# Mutations in a minibinder against a Nisaea copper-binding protein

The target was a plastocyanin/azurin family copper-binding protein from Nisaea.

Target sequence: MAPRTRTRIARSLALATAGAWLSVGALSAATPAVIEQAGIAFRPKAVTIKAGEHVLFLNSDVFGHNVYSDTEGGAFDIGLQNSGSEVAVTFENPGRFILRCRIHPKMRATVTVTE

Starting binder sequence: DFERVKRDLREVIRELLRAKRRGREREARRAIRRLKRLLDRYEDELEEMKRNPKLRLKYEALIMIYEIYENAKGFKNGMLYEQIKKASEIFFAQ

All structures and binding effects were computed rather than measured, and would need confirming by experiment.

## Lys54 to Arg, Glu60 to Arg and Met64 to Tyr

The starting binder served as the template. On its third helix, Glu60 lay against target Ile40 and Phe63, and Met64 against target Phe63, Ile103 and His104. Its loop residue Lys54 made no steady contact.

Following these mutations, the candidate was predicted to bind less tightly and was dropped. It had no reliable modelled pose, leaving the cause unclear.

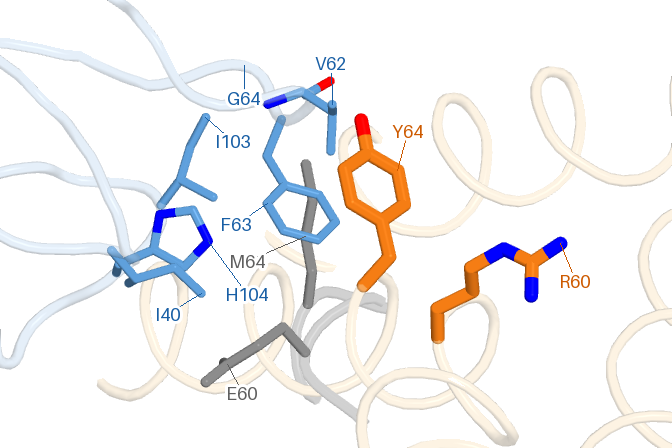
Met64 to Tyr and Glu60 to Arg on the template's pose (old side chains gray, new orange), with target Ile40, Phe63 and Ile103 in blue. In every panel, a dashed line is a polar contact in that particular model; the description keeps to bonds found in a majority of the models.

## Leu57 to Ile, Glu67 to Arg, Asn71 to Met and Gln83 to Leu

Binder Leu57 touched target Phe63, Glu67 touched target Pro105, and Asn71 grazed target Arg102 and Pro105. On the fourth helix, Gln83 hydrogen-bonded to the target's Gly64 backbone and touched its Leu80.

The substitutions reduced predicted affinity and were discarded. The pose was uncertain, but leucine's inability to make the glutamine's hydrogen bond may have contributed.

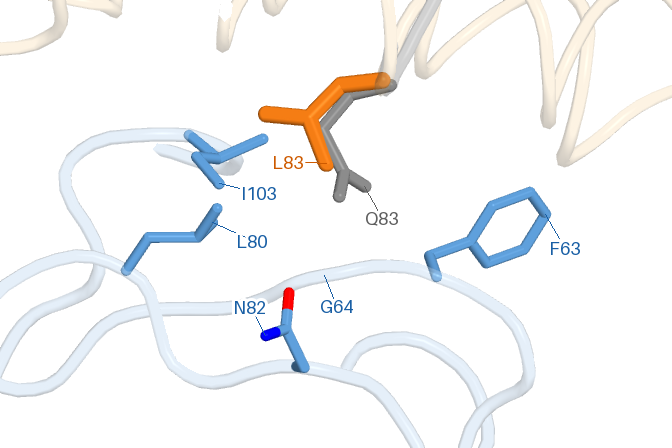
Gln83 to Leu on the template's pose, near target Gly64 and Leu80.

## Glu60 to Thr, Glu67 to Lys, Ile68 to Phe and Phe75 to Leu

Binder Glu60 contacted target Ile40 and Phe63, Glu67 target Pro105, and Ile68 target Ile103. From a loop, Phe75 covered target Asn66, Gly79, Leu80 and Ile103.

After these mutations, the candidate showed a predicted loss in affinity, so the template stood. No dependable pose emerged; resizing two side chains around target Ile103 possibly spoiled the fit.

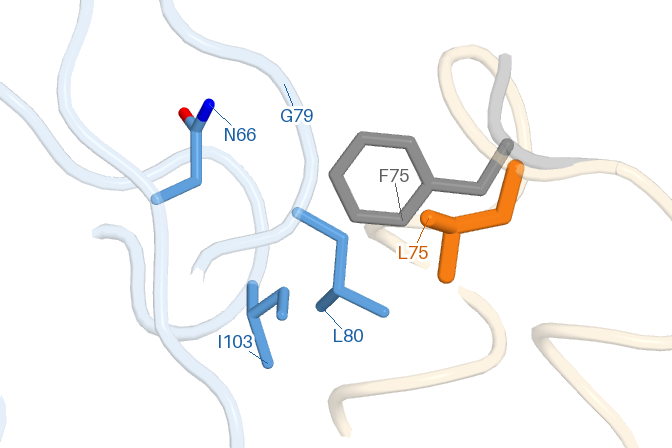
Phe75 to Leu on the template's pose, near target Asn66, Leu80 and Ile103.

## Ala61 to Val, Met64 to Leu, Ile68 to Val and Lys86 to Glu

Binder Ala61, Met64 and Ile68 together covered target Phe63, Ile103 and His104, while Lys86 hydrogen-bonded to the target's Val62 backbone.

When these mutations were applied, computed binding went down, and they were rejected. The pose was unresolved, leaving altered hydrophobic packing and a lost hydrogen bond as possible causes.

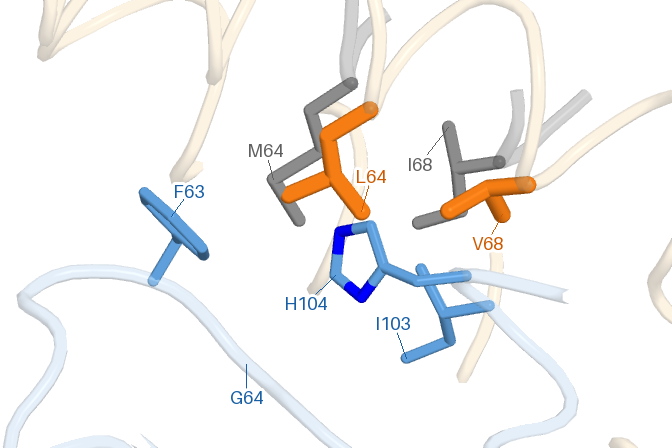
Met64 to Leu and Ile68 to Val, near target Phe63 and Ile103.

## Glu60 to Arg, Glu67 to Asp, Gly74 to Lys and Met79 to Glu

Binder Glu60 touched target Ile40 and Phe63, Glu67 target Pro105, and Met79 target Leu80. The loop residue Gly74 had no steady partner.

Following these mutations, the candidate was predicted to bind more tightly and became the template. Arg60 rested on target Phe63, Asp67 on target His104 and Glu79 on target Leu80. Lys74 met target Arg102 despite their like charges. The unchanged binder Asn71 gained packing and a backbone hydrogen bond with target Ile103, which may explain the gain, although no single mutation could be credited.

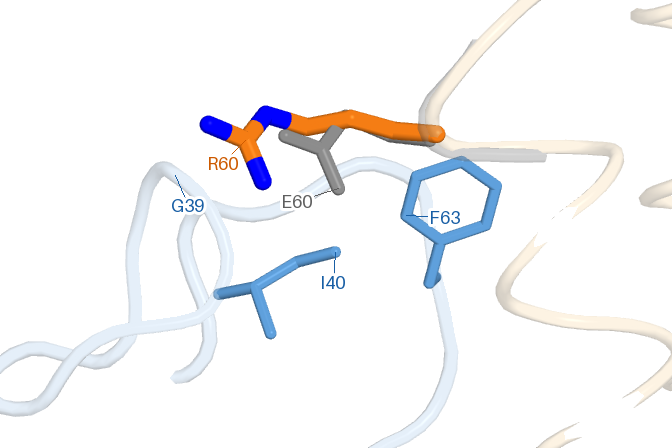
Glu60 to Arg, near target Gly39, Ile40 and Phe63.

## Asp67 to Ser, Asn71 to His, Glu79 to Ile and Gln83 to Glu

Binder Asn71 and Gln83 hydrogen-bonded to the target backbone at Ile103 and Gly64, respectively. Asp67 touched target His104, and Glu79 target Leu80.

The substitutions sharply reduced predicted affinity and were not kept. The binder could not be placed reliably, perhaps because both hydrogen-bonding amides had been replaced.

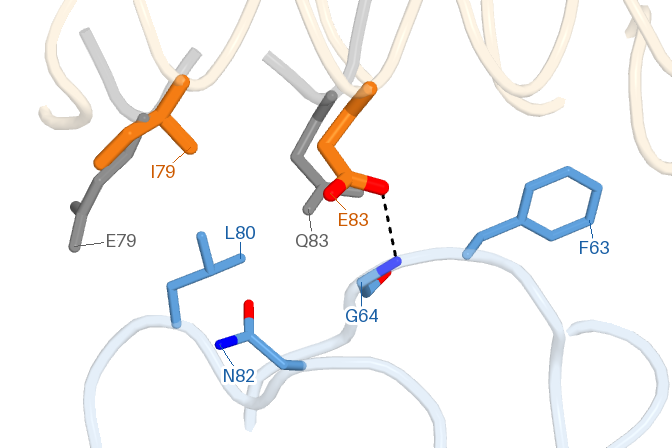
Gln83 to Glu and Glu79 to Ile, near target Gly64 and Leu80.

## Arg60 to Tyr, Phe75 to Leu and Glu79 to Gln

Binder Arg60 contacted target Phe63, and Glu79 target Leu80. Phe75 spanned target Asn66, Gly79, Leu80, Arg102 and Ile103.

After these mutations, modelled affinity fell, and the template was retained. Tyr60 touched target Ile40 instead of Phe63, while Gln79 still met target Leu80. Leu75 no longer reached target Asn66 or Arg102, suggesting that an aromatic ring covered this patch better, though its effect was not isolated.

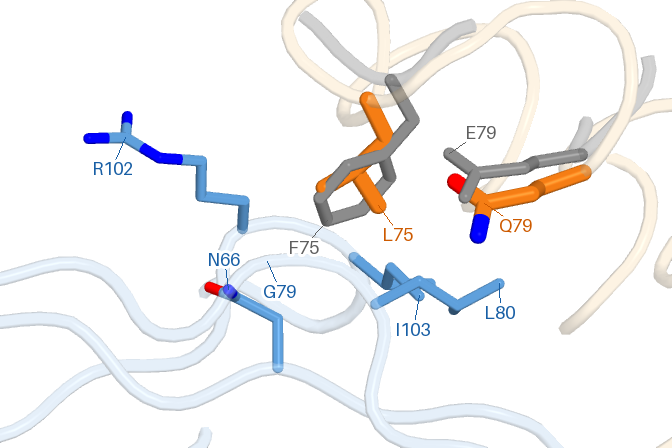
Phe75 to Leu and Glu79 to Gln, near target Asn66, Leu80 and Arg102.

## Asn71 to Asp

Binder Asn71 hydrogen-bonded to the target's Ile103 backbone and lay against its Ile103 and Pro105.

With this mutation applied, predicted binding went down steeply, and Asn71 was kept. No trustworthy pose was found. Aspartate matches asparagine in size but is charged and cannot donate a side-chain hydrogen bond, so the site probably favored a neutral donor.

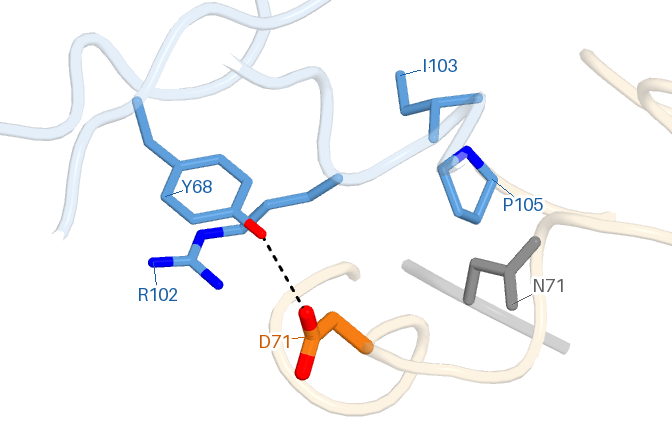
Asn71 to Asp, near target Arg102, Ile103 and Pro105.

## Arg60 to Ser

Binder Arg60 lay against target Phe63.

Following this mutation, the candidate was expected to bind far less tightly and was set aside. Its pose was uncertain, but serine was probably too short to cover the aromatic ring as arginine had, and it also removed a positive charge.

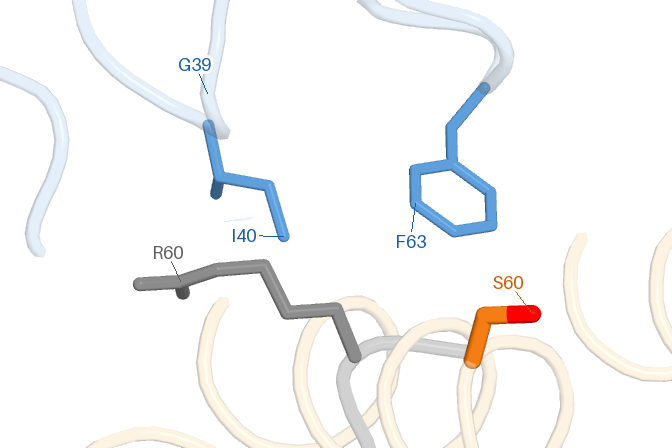
Arg60 to Ser on the template's pose, near target Ile40 and Phe63.

## Ala61 to Gln, Ile68 to Leu and Phe75 to Asn

Binder Ala61 touched target Phe63, and Ile68 target Ile103. Phe75 covered the patch around target Leu80 and Ile103.

The substitutions greatly reduced computed affinity and were abandoned. No clear pose remained. Placing polar amides against hydrophobic target residues was one plausible cause.

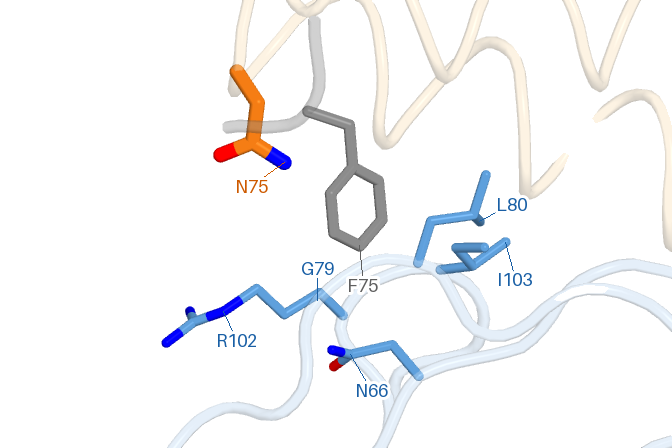
Phe75 to Asn on the template's pose, near target Leu80 and Ile103.

## Arg60 to Lys, Asp67 to Glu and Ala87 to Lys

Binder Arg60 rested on target Phe63, which Ala87 only brushed, and Asp67 touched target His104.

After these mutations, the candidate showed a large predicted loss in affinity and was dropped. Its placement was unreliable. Lys60 kept the charge but lacked arginine's flat guanidinium group, while Lys87 may have crowded target Phe63.

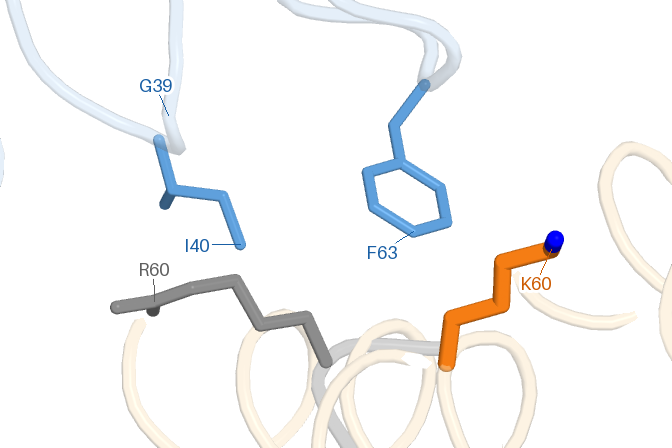
Arg60 to Lys on the template's pose, near target Gly39 and Phe63.

## Glu79 to Ala, Gln83 to Ile and Ala87 to Val

Along the binder's fourth helix, Glu79 and Gln83 touched target Leu80, Gln83 bonded to the target's Gly64 backbone, and Ala87 grazed target Phe63.

When these mutations were made, predicted binding dropped sharply, and the template stood. The pose was undetermined, but added hydrophobicity apparently could not replace the reach and hydrogen bonding of the longer side chains.

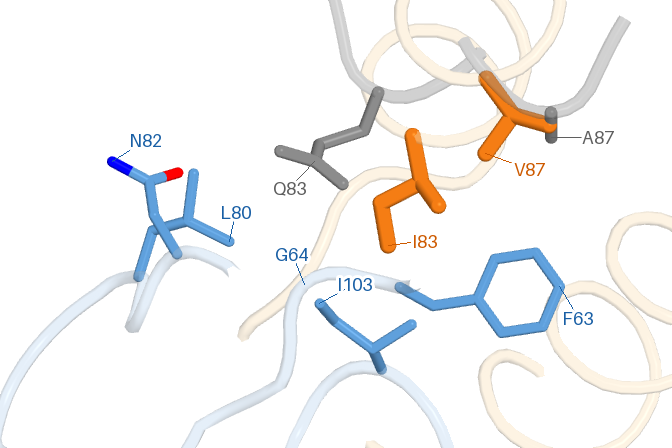
Gln83 to Ile and Ala87 to Val on the template's pose, near target Phe63, Gly64 and Leu80.

## Met64 to Ile, Asp67 to Asn, Lys74 to Arg and Phe75 to Leu

Binder Met64 contacted target Phe63 and Ile103, Asp67 target His104, and Lys74 target Arg102. Phe75 covered the patch around target Leu80.

Following these mutations, the candidate was predicted to bind much less tightly and was rejected. No credible pose emerged. Leu75 had appeared in earlier losses, hinting at a cost of removing the ring, but always alongside other mutations.

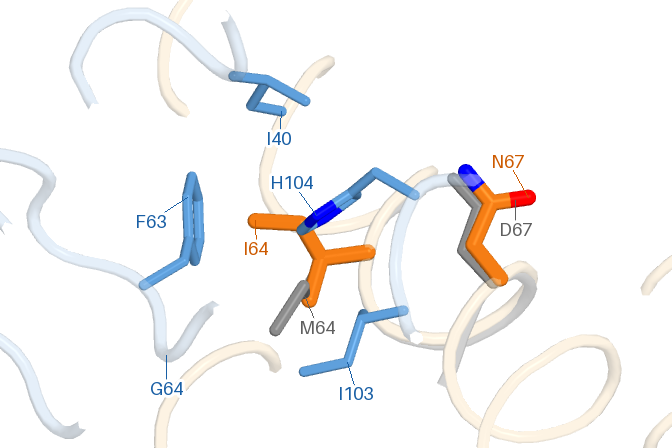
Met64 to Ile and Asp67 to Asn on the template's pose, near target Phe63, Ile103 and His104.

## Leu80 to Val

The binder's own Leu80, on the fourth helix, made no lasting contact with the target.

The substitution greatly enhanced predicted affinity, and this candidate became the template. Val80 had no steady target contact either, although binder Arg60 now reached target Gly39. The smaller side chain may have let the helices settle differently, but the contacts alone did not explain so large a gain.

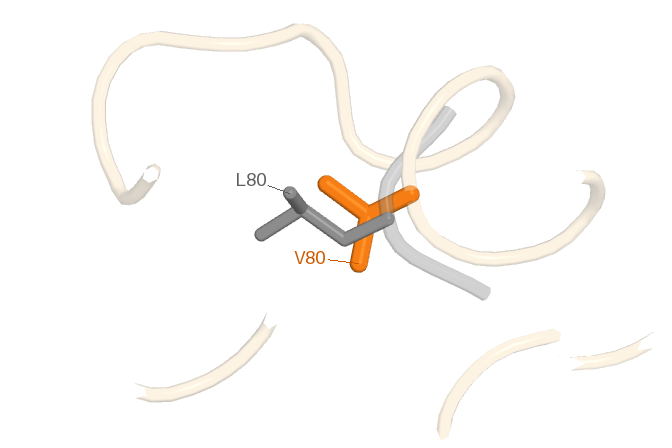
Leu80 to Val in the binder, with no target residue close enough to draw.

## Arg60 to Tyr

In the new template, Arg60 touched target Gly39 and Phe63, hydrogen-bonded to that glycine's backbone, and formed a salt bridge with target Asp61.

After this mutation, the candidate lost predicted affinity, so Arg60 stayed. Tyr60 lay against target Ile40 and Phe63, and binder Ile90 reached target Val62. This packing apparently did not make up for the lost salt bridge and hydrogen bond.

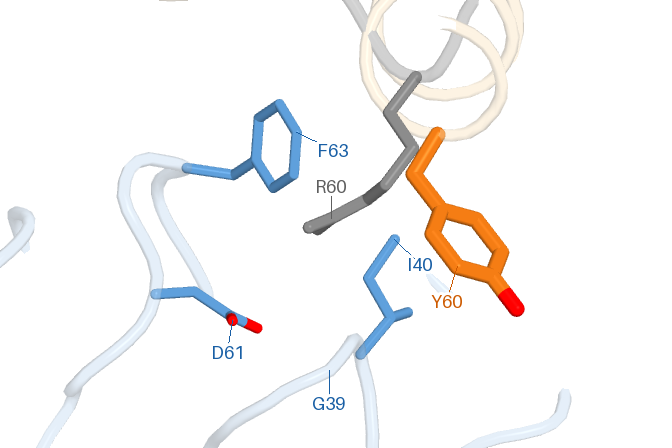
Arg60 to Tyr, near target Gly39, Ile40, Asp61 and Phe63.

## Lys50 to Glu, Met64 to Tyr and Ala72 to Gly

Binder Met64 contacted target Phe63, Gly64 and Ile103. Ala72, in a loop, grazed target Ile103, while Lys50, on the second helix, had no steady contact.

With these mutations applied, computed binding went up, and the candidate became the template. Tyr64 kept methionine's contacts, added target His104 and hydrogen-bonded to the target's Gly64 backbone. Glu50 and Gly72 had no stable target partners, and Arg60 lost its packing against target Gly39.

Tyrosine's ring and hydroxyl offered a plausible explanation, but were not tested alone. Tyr64 and Arg60 had also appeared together in the first, rejected candidate, so their value seemed to depend on the surrounding sequence.

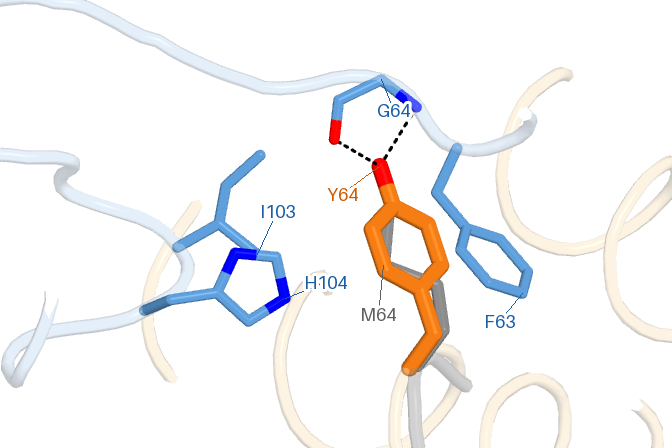
Met64 to Tyr, near target Phe63, Gly64, Ile103 and His104.

## Ala61 to Arg, Asn71 to Tyr, Lys74 to Arg and Gln83 to Ser

Binder Ala61 touched target Phe63, and Lys74 target Arg102. Asn71 hydrogen-bonded to target Ile103, and Gln83 to target Gly64 and Asn82.

The substitutions strongly reduced modelled affinity and were discarded. Without a reliable pose, the lost amides and the added bulk at binder positions 61 and 71 remained only possible causes.

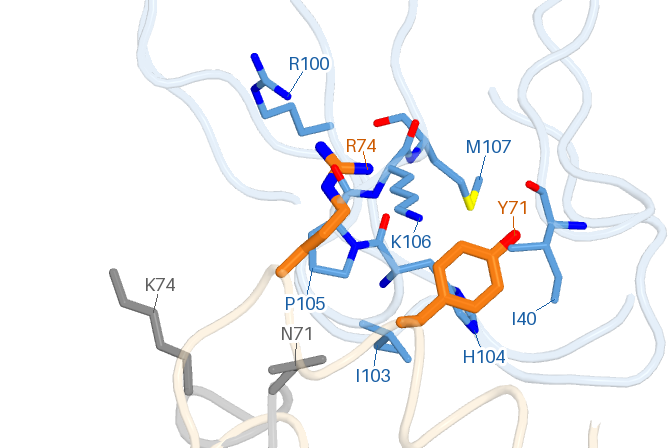
Asn71 to Tyr and Lys74 to Arg on the template's pose, near target Ile103, His104 and Pro105.

## Arg60 to Phe, Ile68 to Phe, Asn71 to Val and Gln83 to Tyr

Binder Arg60 engaged target Asp61 and Phe63, while Ile68 and Asn71 met target Ile103. Gln83 contacted target Gly64, Leu80 and Asn82.

After these mutations, predicted affinity fell far below that of the template, which was retained. The pose was unresolved. Losing the salt bridge and both amides while adding three bulky rings probably disrupted the fit.

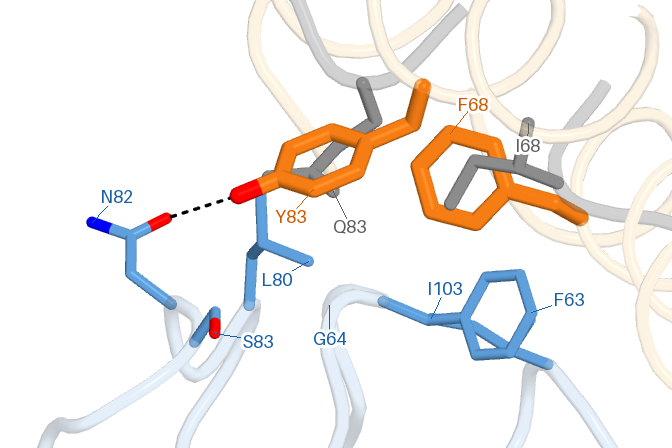
Gln83 to Tyr and Ile68 to Phe, near target Gly64, Leu80 and Ile103.

## Glu79 to Asn

Binder Glu79 lay against target Leu80.

When this mutation was applied, predicted binding went down steeply, and Glu79 was kept. No dependable pose was obtained. Methionine, glutamate and glutamine had all reached target Leu80, so asparagine may have been too short, or less suited to the helix.

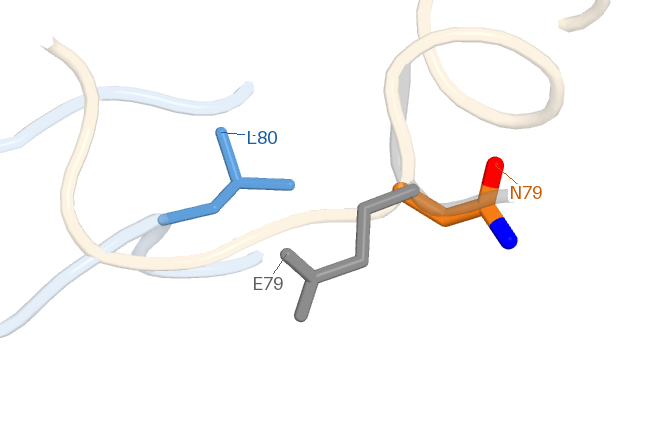
Glu79 to Asn on the template's pose, near target Leu80.

## The final design and what the predictions favored

The best design was the candidate that introduced Lys50 to Glu, Met64 to Tyr and Ala72 to Gly. It also carried Glu60 to Arg, Glu67 to Asp, Gly74 to Lys, Met79 to Glu and Leu80 to Val. Its interface was modelled with confidence, and it was predicted to bind far better than the start.

Final binder sequence: DFERVKRDLREVIRELLRAKRRGREREARRAIRRLKRLLDRYEDELEEMERNPKLRLKYRALIYIYDIYENGKKFKNGEVYEQIKKASEIFFAQ

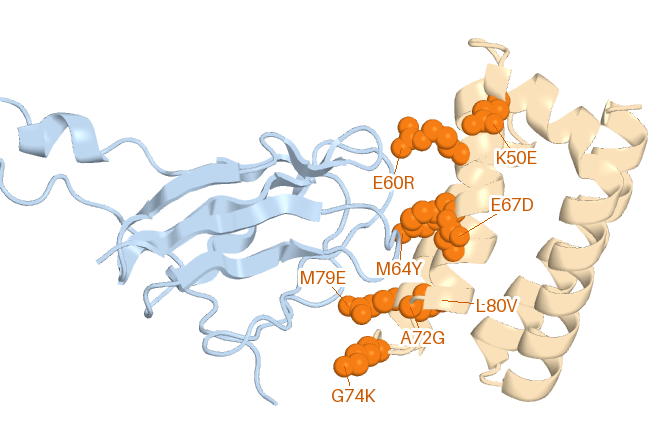
The final complex, with the target pale blue, the binder pale orange and side chains that differ from the start as orange spheres.

The predictions favored covering the hydrophobic Phe63, Leu80 and Ile103 in the target's loops. On the binder, this meant aliphatic Leu57 and Ile68, small Ala61, aromatic Tyr64 and Phe75, and a long side chain such as Glu79. Around that packing, they favored Arg60 paired with target Asp61, and hydrogen bonds from Tyr64, Asn71 and Gln83 to the target backbone. Away from the interface, valine was preferred to leucine at binder position 80.

Single mutations in the binder argued against serine or tyrosine at 60, aspartate at 71 and asparagine at 79. Less directly, combined mutations suggested avoiding the loss of the Phe75 ring or the Gln83 amide.